Biochemist: The target is a peptide deformylase from Eubacteriales, an enzyme that removes the formyl group from newly made proteins. Where does the binder sit?

Structural biologist: Across several loops and strands and their neighbouring helices. All structures and binding effects here are computed by a model, not measured.

Biochemist: The target sequence is: MALRKVLTEGDPTLRKKSRPITAWNERLNVLVADMKETMEAYNGIGLAAPQVGILRRVFVMNIAGEELVAVNPRIVEEEGAVVGEEGCLSLPGLVGDVERPERIILEAEDLEGNTFRQELTGLAAVCVCHETDHLDGILYRDRALSALVDAEERAKERAEEGKEGSDQDEE

The starting binder, 68 residues long and our first template, is: QREERDFVRMKNLLYRARKKGKISAEQYEKLRSLAEEIKKNFKDSALRRRFFSLLEEYGIDASALYLI

Co-folded model of the target and the binder:
Amino acid sequence: MALRKVLTEGDPTLRKKSRPITAWNERLNVLVADMKETMEAYNGIGLAAPQVGILRRVFVMNIAGEELVAVNPRIVEEEGAVVGEEGCLSLPGLVGDVERPERIILEAEDLEGNTFRQELTGLAAVCVCHETDHLDGILYRDRALSALVDAEERAKERAEEGKEGSDQDEE
Amino acid sequence: QREERDFVRMKNLLYRARKKGKISAEQYEKLRSLAEEIKKNFKDSALRRRFFSLLEEYGIDASALYLI
Repeated sequence: MALRKVLTEGDPTLRKKSRPITAWNERLNVLVADMKETMEAYNGIGLAAPQVGILRRVFVMNIAGEELVAVNPRIVEEEGAVVGEEGCLSLPGLVGDVERPERIILEAEDLEGNTFRQELTGLAAVCVCHETDHLDGILYRDRALSALVDAEERAKERAEEGKEGSDQDEE
Repeated sequence: QREERDFVRMKNLLYRARKKGKISAEQYEKLRSLAEEIKKNFKDSALRRRFFSLLEEYGIDASALYLI
């Protein structure tokens, strides 16, 4: 396993479409292992291959120890809409509010080439949408409802949320 | 909902801090317990302020809550 360099906004690679995986081989296994290590080192809950300069349709996700590897992912159903905060390893230090489906059905292959379907909600649904967008050269900035803001400042605002006169998020 | 997403973000932050050895088992348990109280009492801003204050004391970067 090895750390890979995470590309940041401005790199043209992040705007290119990734190509499908057509062979389940050791190169794929090494890529996925490196992506997992890179994601953990950078504190991400997801990472797509184009973020490490590899234009292949694969992403990894780990939310509090719940792992998912999605090869050739497809979002085959979307339902509802919820606004939430997103940040990205490729746009360091920034956060924005993005509208995502409340519930999705993900279809993908695992590392053995077996197709699976999975219903996802909440942060996992947000993550899958975010990572799948990367495979099409779409950054969350493209979908943000307003200008991105400093993530440190947003954290301070949220720490004080609930005082009289504070804004509250809508359900 | 937003409350559930915030709770999952907190759980994930603590999972990583513990996995990397940045906090002790005792510090992890204190923060985890507080996160569960926040989930039950989402409108209680004092609980949330205490959680963030402990993150700062333990050297955990709260802005990491938002990373995808």

The first trial is K43R/I68Q. Binder K43 has no lasting partner, while I68 nestles among target I45, E86, C127 and H130, its backbone hydrogen-bonded to G87. Briefly: these swaps and binding?

Structural biologist: They impair it severely, in the prediction. R43 grazes target G162 and K163, while Q68 trades the pocket and backbone bond for contact with G44. A polar amide probably suits that pocket poorly.

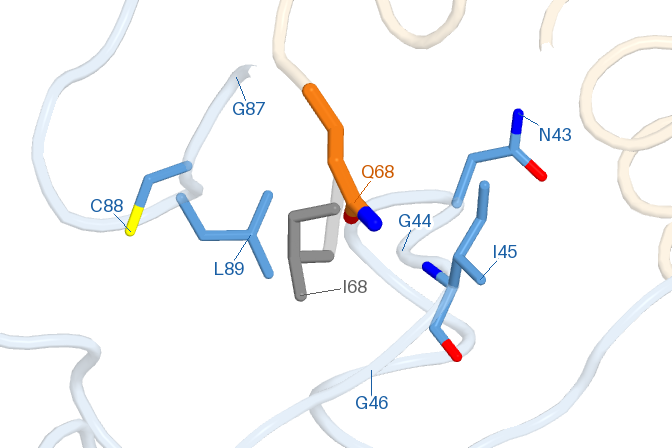
I68Q beside target G44, I45 and G87, with the old binder overlaid on the new pose: old side chain gray, new orange, target residues blue. Dashes in these pictures mark polar contacts in a single prediction; the discussion ignores those that don't recur across predictions.

Biochemist: In the binder's first helix, R5 lies against target G122, and V8 against L123. Does R5I/V8E favour binding or disfavour it?

Structural biologist: Favours it, by prediction, so this becomes the template. I5 spans target V82, G122 and L123, while E8 keeps its L123 contact and hydrogen-bonds to that backbone. Better nonpolar coverage, the added bond or both could be responsible.

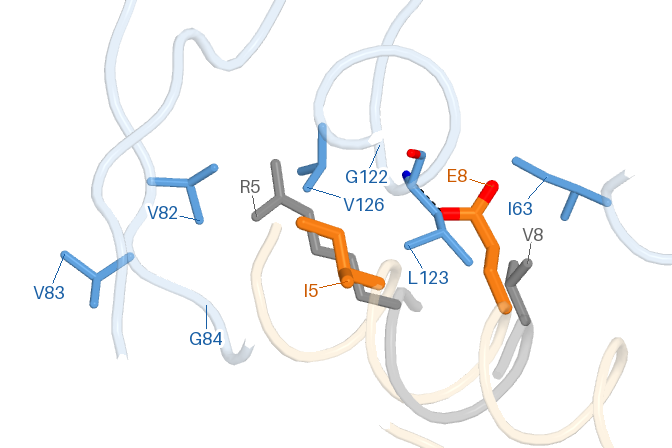
R5I/V8E with target V82, G122 and L123.

Biochemist: Binder D6 pairs with target R158 near the like-charged E85, A62 brushes A155, and S63 meets A151 and E152. State whether D6Q/A62L/S63A is favourable or unfavourable.

Structural biologist: Neither; the prediction looks neutral, and the template stays. Q6 loses the salt bridge and A63 loosens, while L62 reaches target E152, A155 and K156. Gains and losses may cancel.

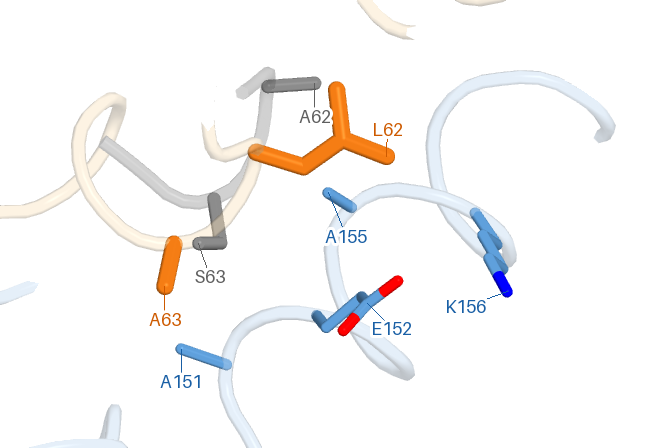
S63A/A62L with target A151, E152, A155 and K156.

Biochemist: Binder Y66 touches target E85, V95, R154 and A155, and I68 fills its pocket. True or false: Y66L/I68V would cost some binding.

Structural biologist: True, predicted binding is lost. Both keep their backbone bonds to target G87, but L66 loses A155 and V68 sits less snugly against G87. The smaller side chains may underfill the site.

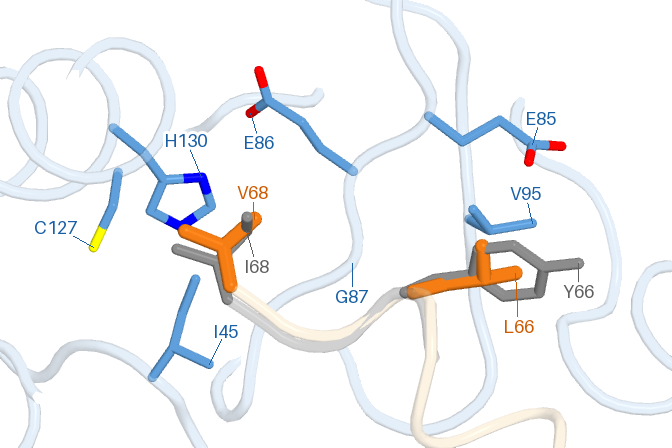
I68V/Y66L with target I45, E85, G87, V95 and H130.

Biochemist: Binder Y15 covers target A64 and G65, and R48 skims R158 and E161. Does Y15H/R48E bind less or more avidly than the template?

Structural biologist: Less avidly, the model says. H15 reaches only target A64, and E48 merely grazes R158. The smaller ring may cover too little, though the charge reversal could also matter.

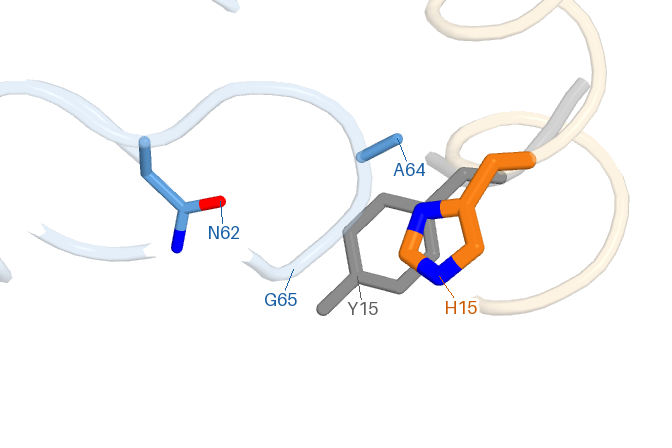
Y15H with target N62, A64 and G65.

Biochemist: Y15V/A62V/L67I changes that tyrosine, the alanine near target A155, and binder L67, which contacts target N43, G44, C88 and L89. What happens to binding?

Structural biologist: Predicted binding is impaired. V62 settles against target A155, but V15 keeps only A64, and I67 only L89. Lost coverage at either position could explain it.

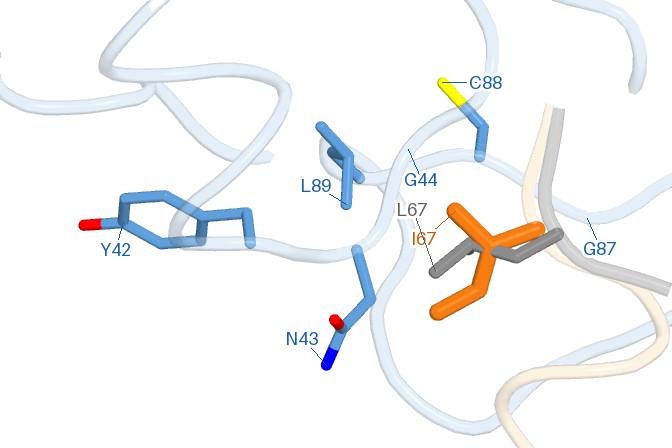
L67I with target N43, G44, C88 and L89.

Biochemist: E8I/L67N replaces the same leucine and the glutamate bonded to target L123. Is binding favoured or disfavoured?

Structural biologist: Disfavoured, in the model. I8 still touches target L123 but cannot make the side-chain hydrogen bond, and binder I5 loses V82. N67 touches target N43 and L89, bonding to the N43 backbone. The effects can't be separated here.

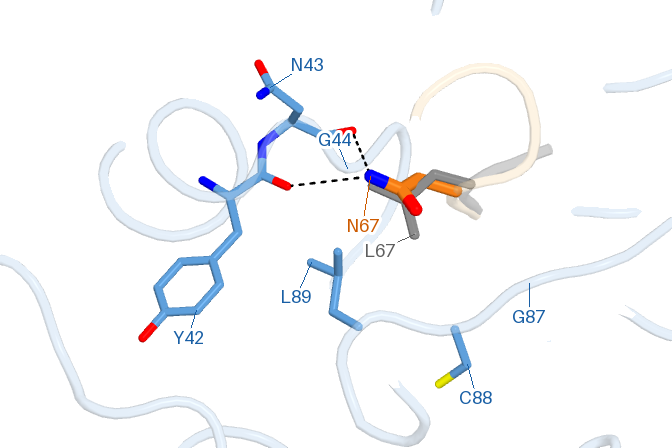
L67N with target N43, G44, C88 and L89.

Biochemist: D6T/Y15W alters the aspartate paired with target R158 and the ring over target A64 and G65. Favourable or unfavourable?

Structural biologist: It looks neutral in the prediction. T6 has no regular partner, so that salt bridge seems dispensable. W15 covers both target residues, suggesting that a large aromatic suits this spot.

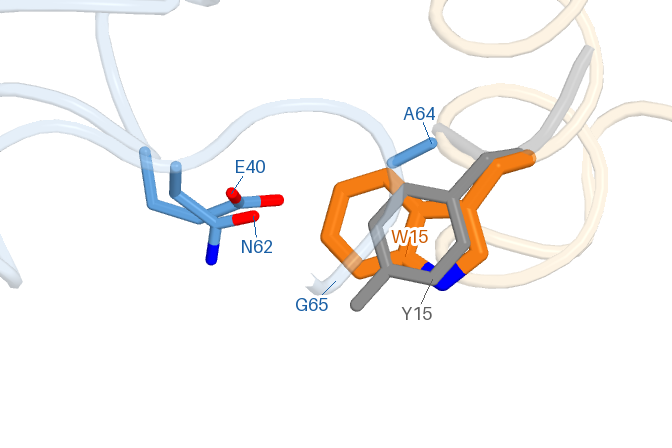
Y15W with target N62, A64 and G65.

Biochemist: Binder R2 forms a salt bridge with target E85, while E8 and N12 bond to the backbones of target L123 and A64. True or false: R2M/E8Y/N12I costs binding.

Structural biologist: True, and the predicted loss is large. M2 touches target V82, Y8 finds no stable partner, and I12 meets I45, I63 and A64. The new nonpolar contacts apparently cannot replace those polar links.

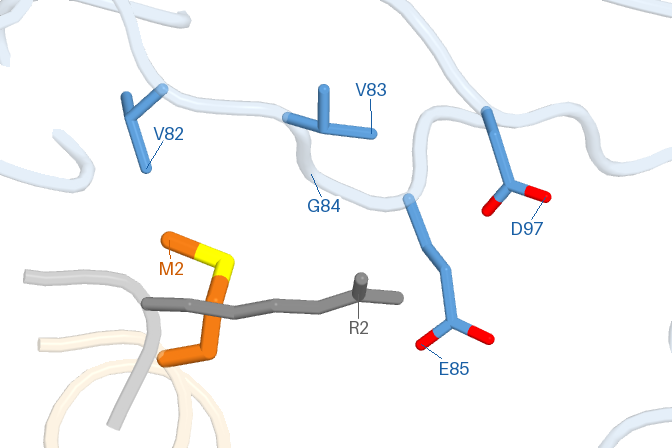
R2M with target V82, G84 and E85.

Biochemist: R48K/F52Y/I68M changes the arginine skimming target R158 and E161, the phenylalanine on target A159, and the pocket isoleucine. Less avid or more?

Structural biologist: About equally avid, by prediction, so the template stands. K48 disengages, and Y52 adds target R158. M68 keeps the G87 bond, adds a backbone bond to I45 and reaches L123 and V126. The pocket seems to accept a long, flexible hydrophobe.

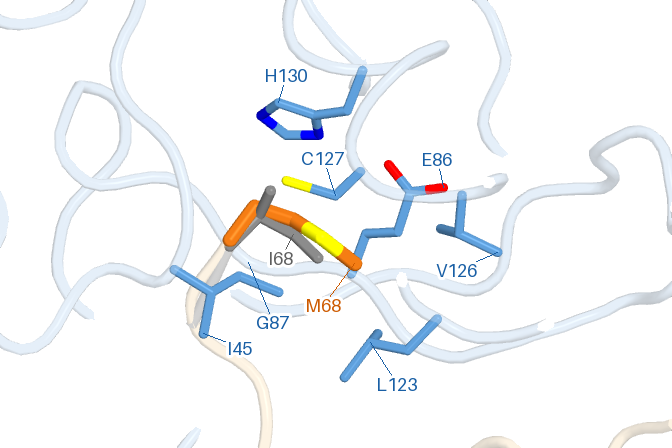
I68M with target I45, G87, L123, V126 and H130.

Biochemist: In the binder's third helix, S45 touches target G162, R48 skims R158 and E161, and F52 rests on A159. Briefly: S45L/R48Y/F52M and binding?

Structural biologist: No predicted effect. L45 contacts target E161 and G162, Y48 meets R158, and M52 spans A155 and A159. This face appears tolerant.

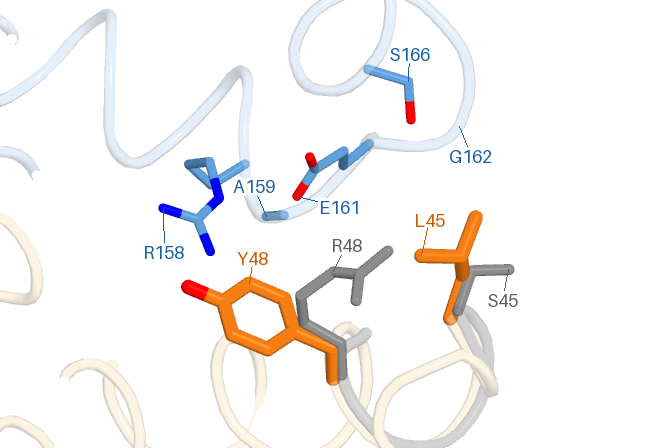
S45L/R48Y with target R158, E161 and G162.

Biochemist: Binder D6 pairs with target R158, E8 bonds to L123, and K20 bonds to N43 and the E40 backbone. Does D6E/E8Y/K20N favour binding or disfavour it?

Structural biologist: Neither, the model suggests. E6 disengages, Y8 leans on target L123, and N20 keeps the N43 bond. So the E8 hydrogen bond is not always needed.

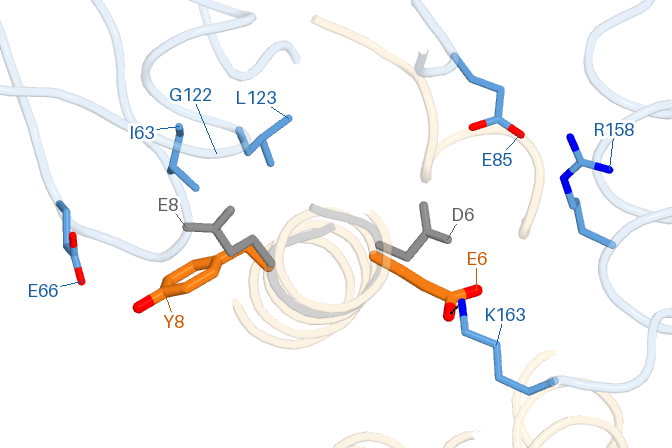
E8Y/D6E with target E85, L123 and R158.

Biochemist: D6E/N12P/I68N replaces that aspartate, the asparagine bonded to target A64, and the pocket isoleucine. Favourable or unfavourable?

Structural biologist: Strongly unfavourable in the prediction, and the binder shifts position. E6 keeps the salt bridge, P12 meets target I45 and L123 without a hydrogen bond, and N68 only skims I45 and the G87 loop. Proline may disturb the helix, and an amide again fails to fill the pocket.

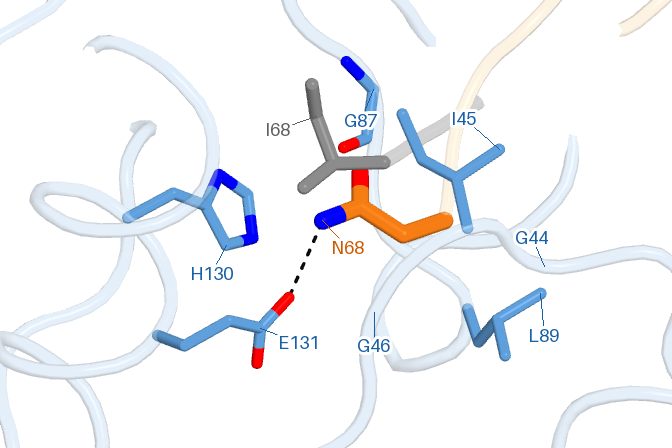
I68N with target I45, G87, L89 and H130.

Biochemist: Binder R16 pairs with target E40 and bonds to the G44 and N62 backbones, while I68 occupies the pocket. True or false: R16H/I68V costs binding.

Structural biologist: True, as modelled. H16 bonds only to target E40, and V68 again loses close contact with G87, though their backbone bond remains. Shorter reach at either position may be responsible.

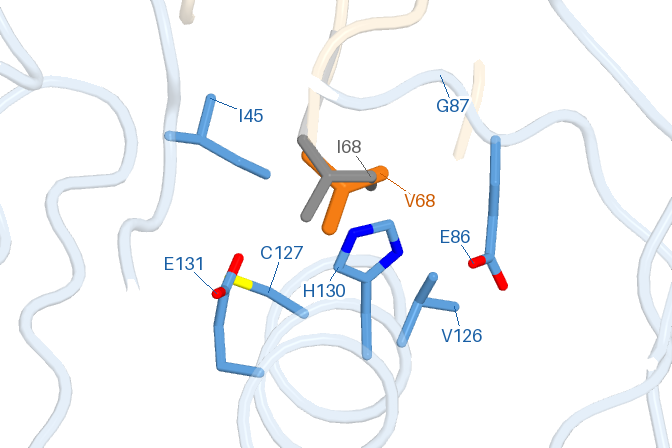
I68V with target I45, E86, G87, C127 and H130.

Biochemist: Binder R9 touches target L123 and bonds to the E85 backbone, F52 rests on A159, and the binder's own A64 has no lasting partner. Does R9K/F52Y/A64D bind less or more avidly?

Structural biologist: More avidly, by prediction, making it the new template. K9 keeps the arginine's contacts, Y52 adds target R158, and D64 brushes N43. Binder K19 and K20 also settle against target E40. F52Y appeared earlier in a neutral trial, and no single swap can take the credit.

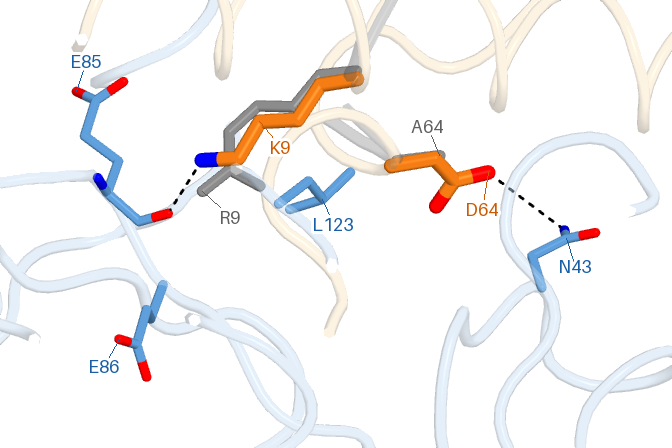
R9K/A64D with target N43, E85 and L123.

Biochemist: Here binder R16 touches target N43 and bonds to the G44 and N62 backbones, while S63 meets A151 and E152. Briefly: R16Y/S63Y and binding?

Structural biologist: They impair it, the model says. Y16 touches target E40 and N43 and keeps the G44 bond, but not the N62 one. Y63 gains a bond to G93 and loses E152. Arginine's reach may be hard to replace, though Y63 could contribute.

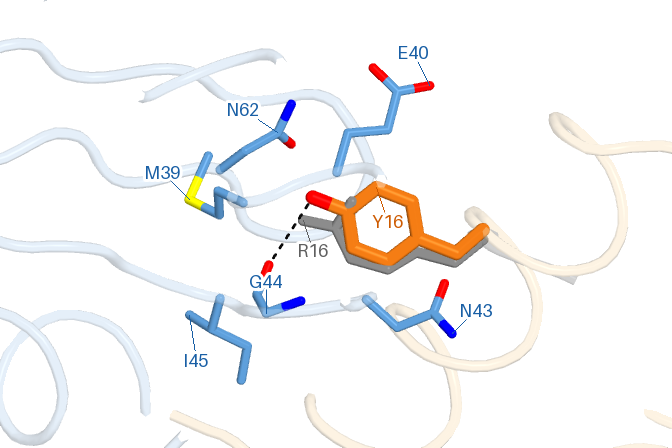
R16Y with target E40, N43, G44 and N62.

Biochemist: Binder I5 spans target V82, G122 and L123, E8 bonds to L123, and A62 brushes A155. Is binding favoured or disfavoured by I5T/E8V/A62S?

Structural biologist: Disfavoured, in the prediction. T5 and V8 touch only target L123, without the hydrogen bond, while S62 still just brushes A155. This probably undoes the earlier gain on that patch.

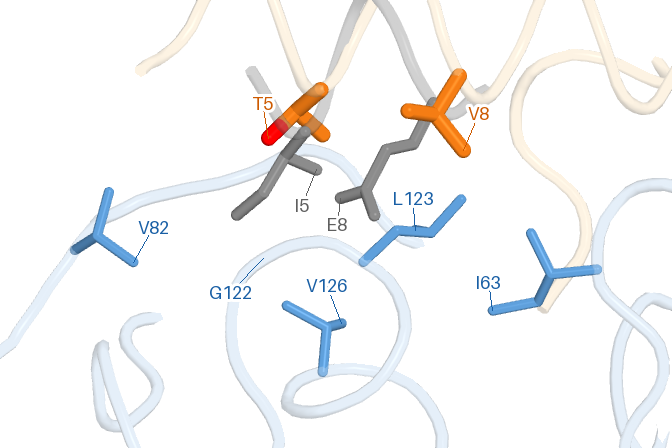
I5T/E8V with target V82, G122 and L123.

Biochemist: Binder E8 bonds to target L123, K9 to E85, and K20 to E40, A41 and N43. State whether E8Y/K9V/K20V is favourable or unfavourable.

Structural biologist: Very unfavourable, as computed. All those bonds vanish: Y8 and V9 rest on target L123, and V20 hardly reaches E40. Since E8Y was tolerated once, the valines are the likelier cause.

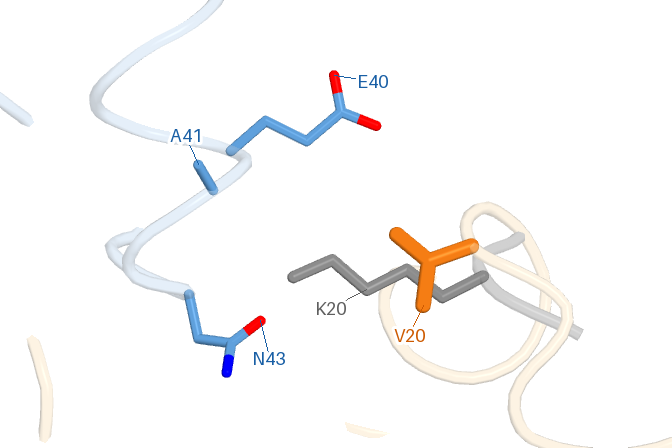
K20V with target E40, A41 and N43.

Biochemist: Binder Q1 grazes target V82 and E102, N12 bonds to the target A64 backbone, and L67 touches N43 and L89. True or false: Q1S/N12S/L67N costs binding.

Structural biologist: False; predicted binding is retained, and the template stays. S1 remains peripheral, S12 preserves the bond, and N67 keeps both partners while bonding to the target N43 backbone. That hints that E8I drove the earlier loss alongside L67N, although the template differed.

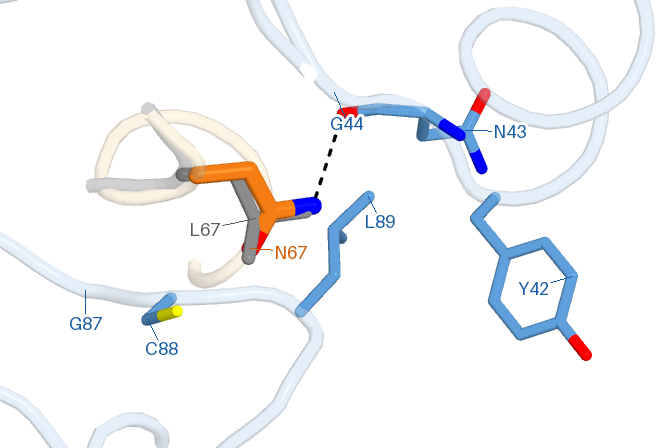
L67N with target N43, C88 and L89.

Biochemist: Which design comes out best overall?

Structural biologist: The one carrying R5I/V8E/R9K/F52Y/A64D, which is predicted to bind better than the start, with a confidently modelled interface.

Its sequence is: QREEIDFEKMKNLLYRARKKGKISAEQYEKLRSLAEEIKKNFKDSALRRRFYSLLEEYGIDASDLYLI

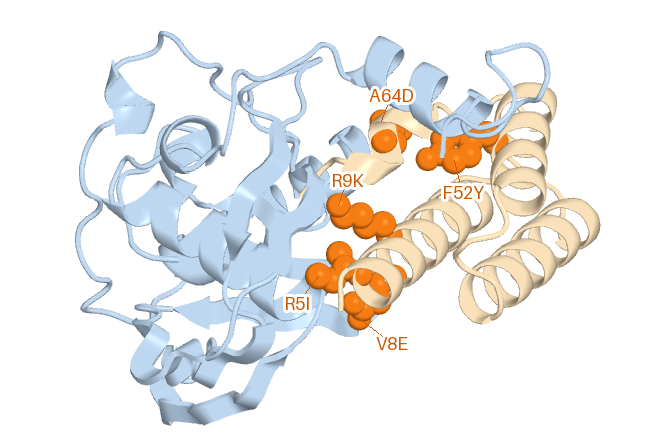
The whole final complex, target pale blue and binder pale orange, with side chains that differ from the start as orange spheres.

Biochemist: So what does this target want from a binder?

Structural biologist: Swaps came in groups, so each preference is an inference. At the binder's tail, the predictions favour isoleucine or methionine at 68, in the pocket of target I45, C127 and H130. They also favour tyrosine at 66, with both backbones bonded to target G87. Leucine or asparagine can serve at 67.

Along the binder's first helix, they favour isoleucine at 5 and glutamate at 8 around target L123, and a large aromatic at 15. Hydrogen-bond donors suit the other contact positions: lysine or arginine at 9, asparagine or serine at 12, arginine at 16, and lysine or asparagine at 20. Binder positions 6, 45 and 52 look permissive.

Avoid amides or valine at 68, smaller side chains at 15, proline at 12, and hydrophobic swaps that strip the hydrogen bonds from 9, 12 or 20.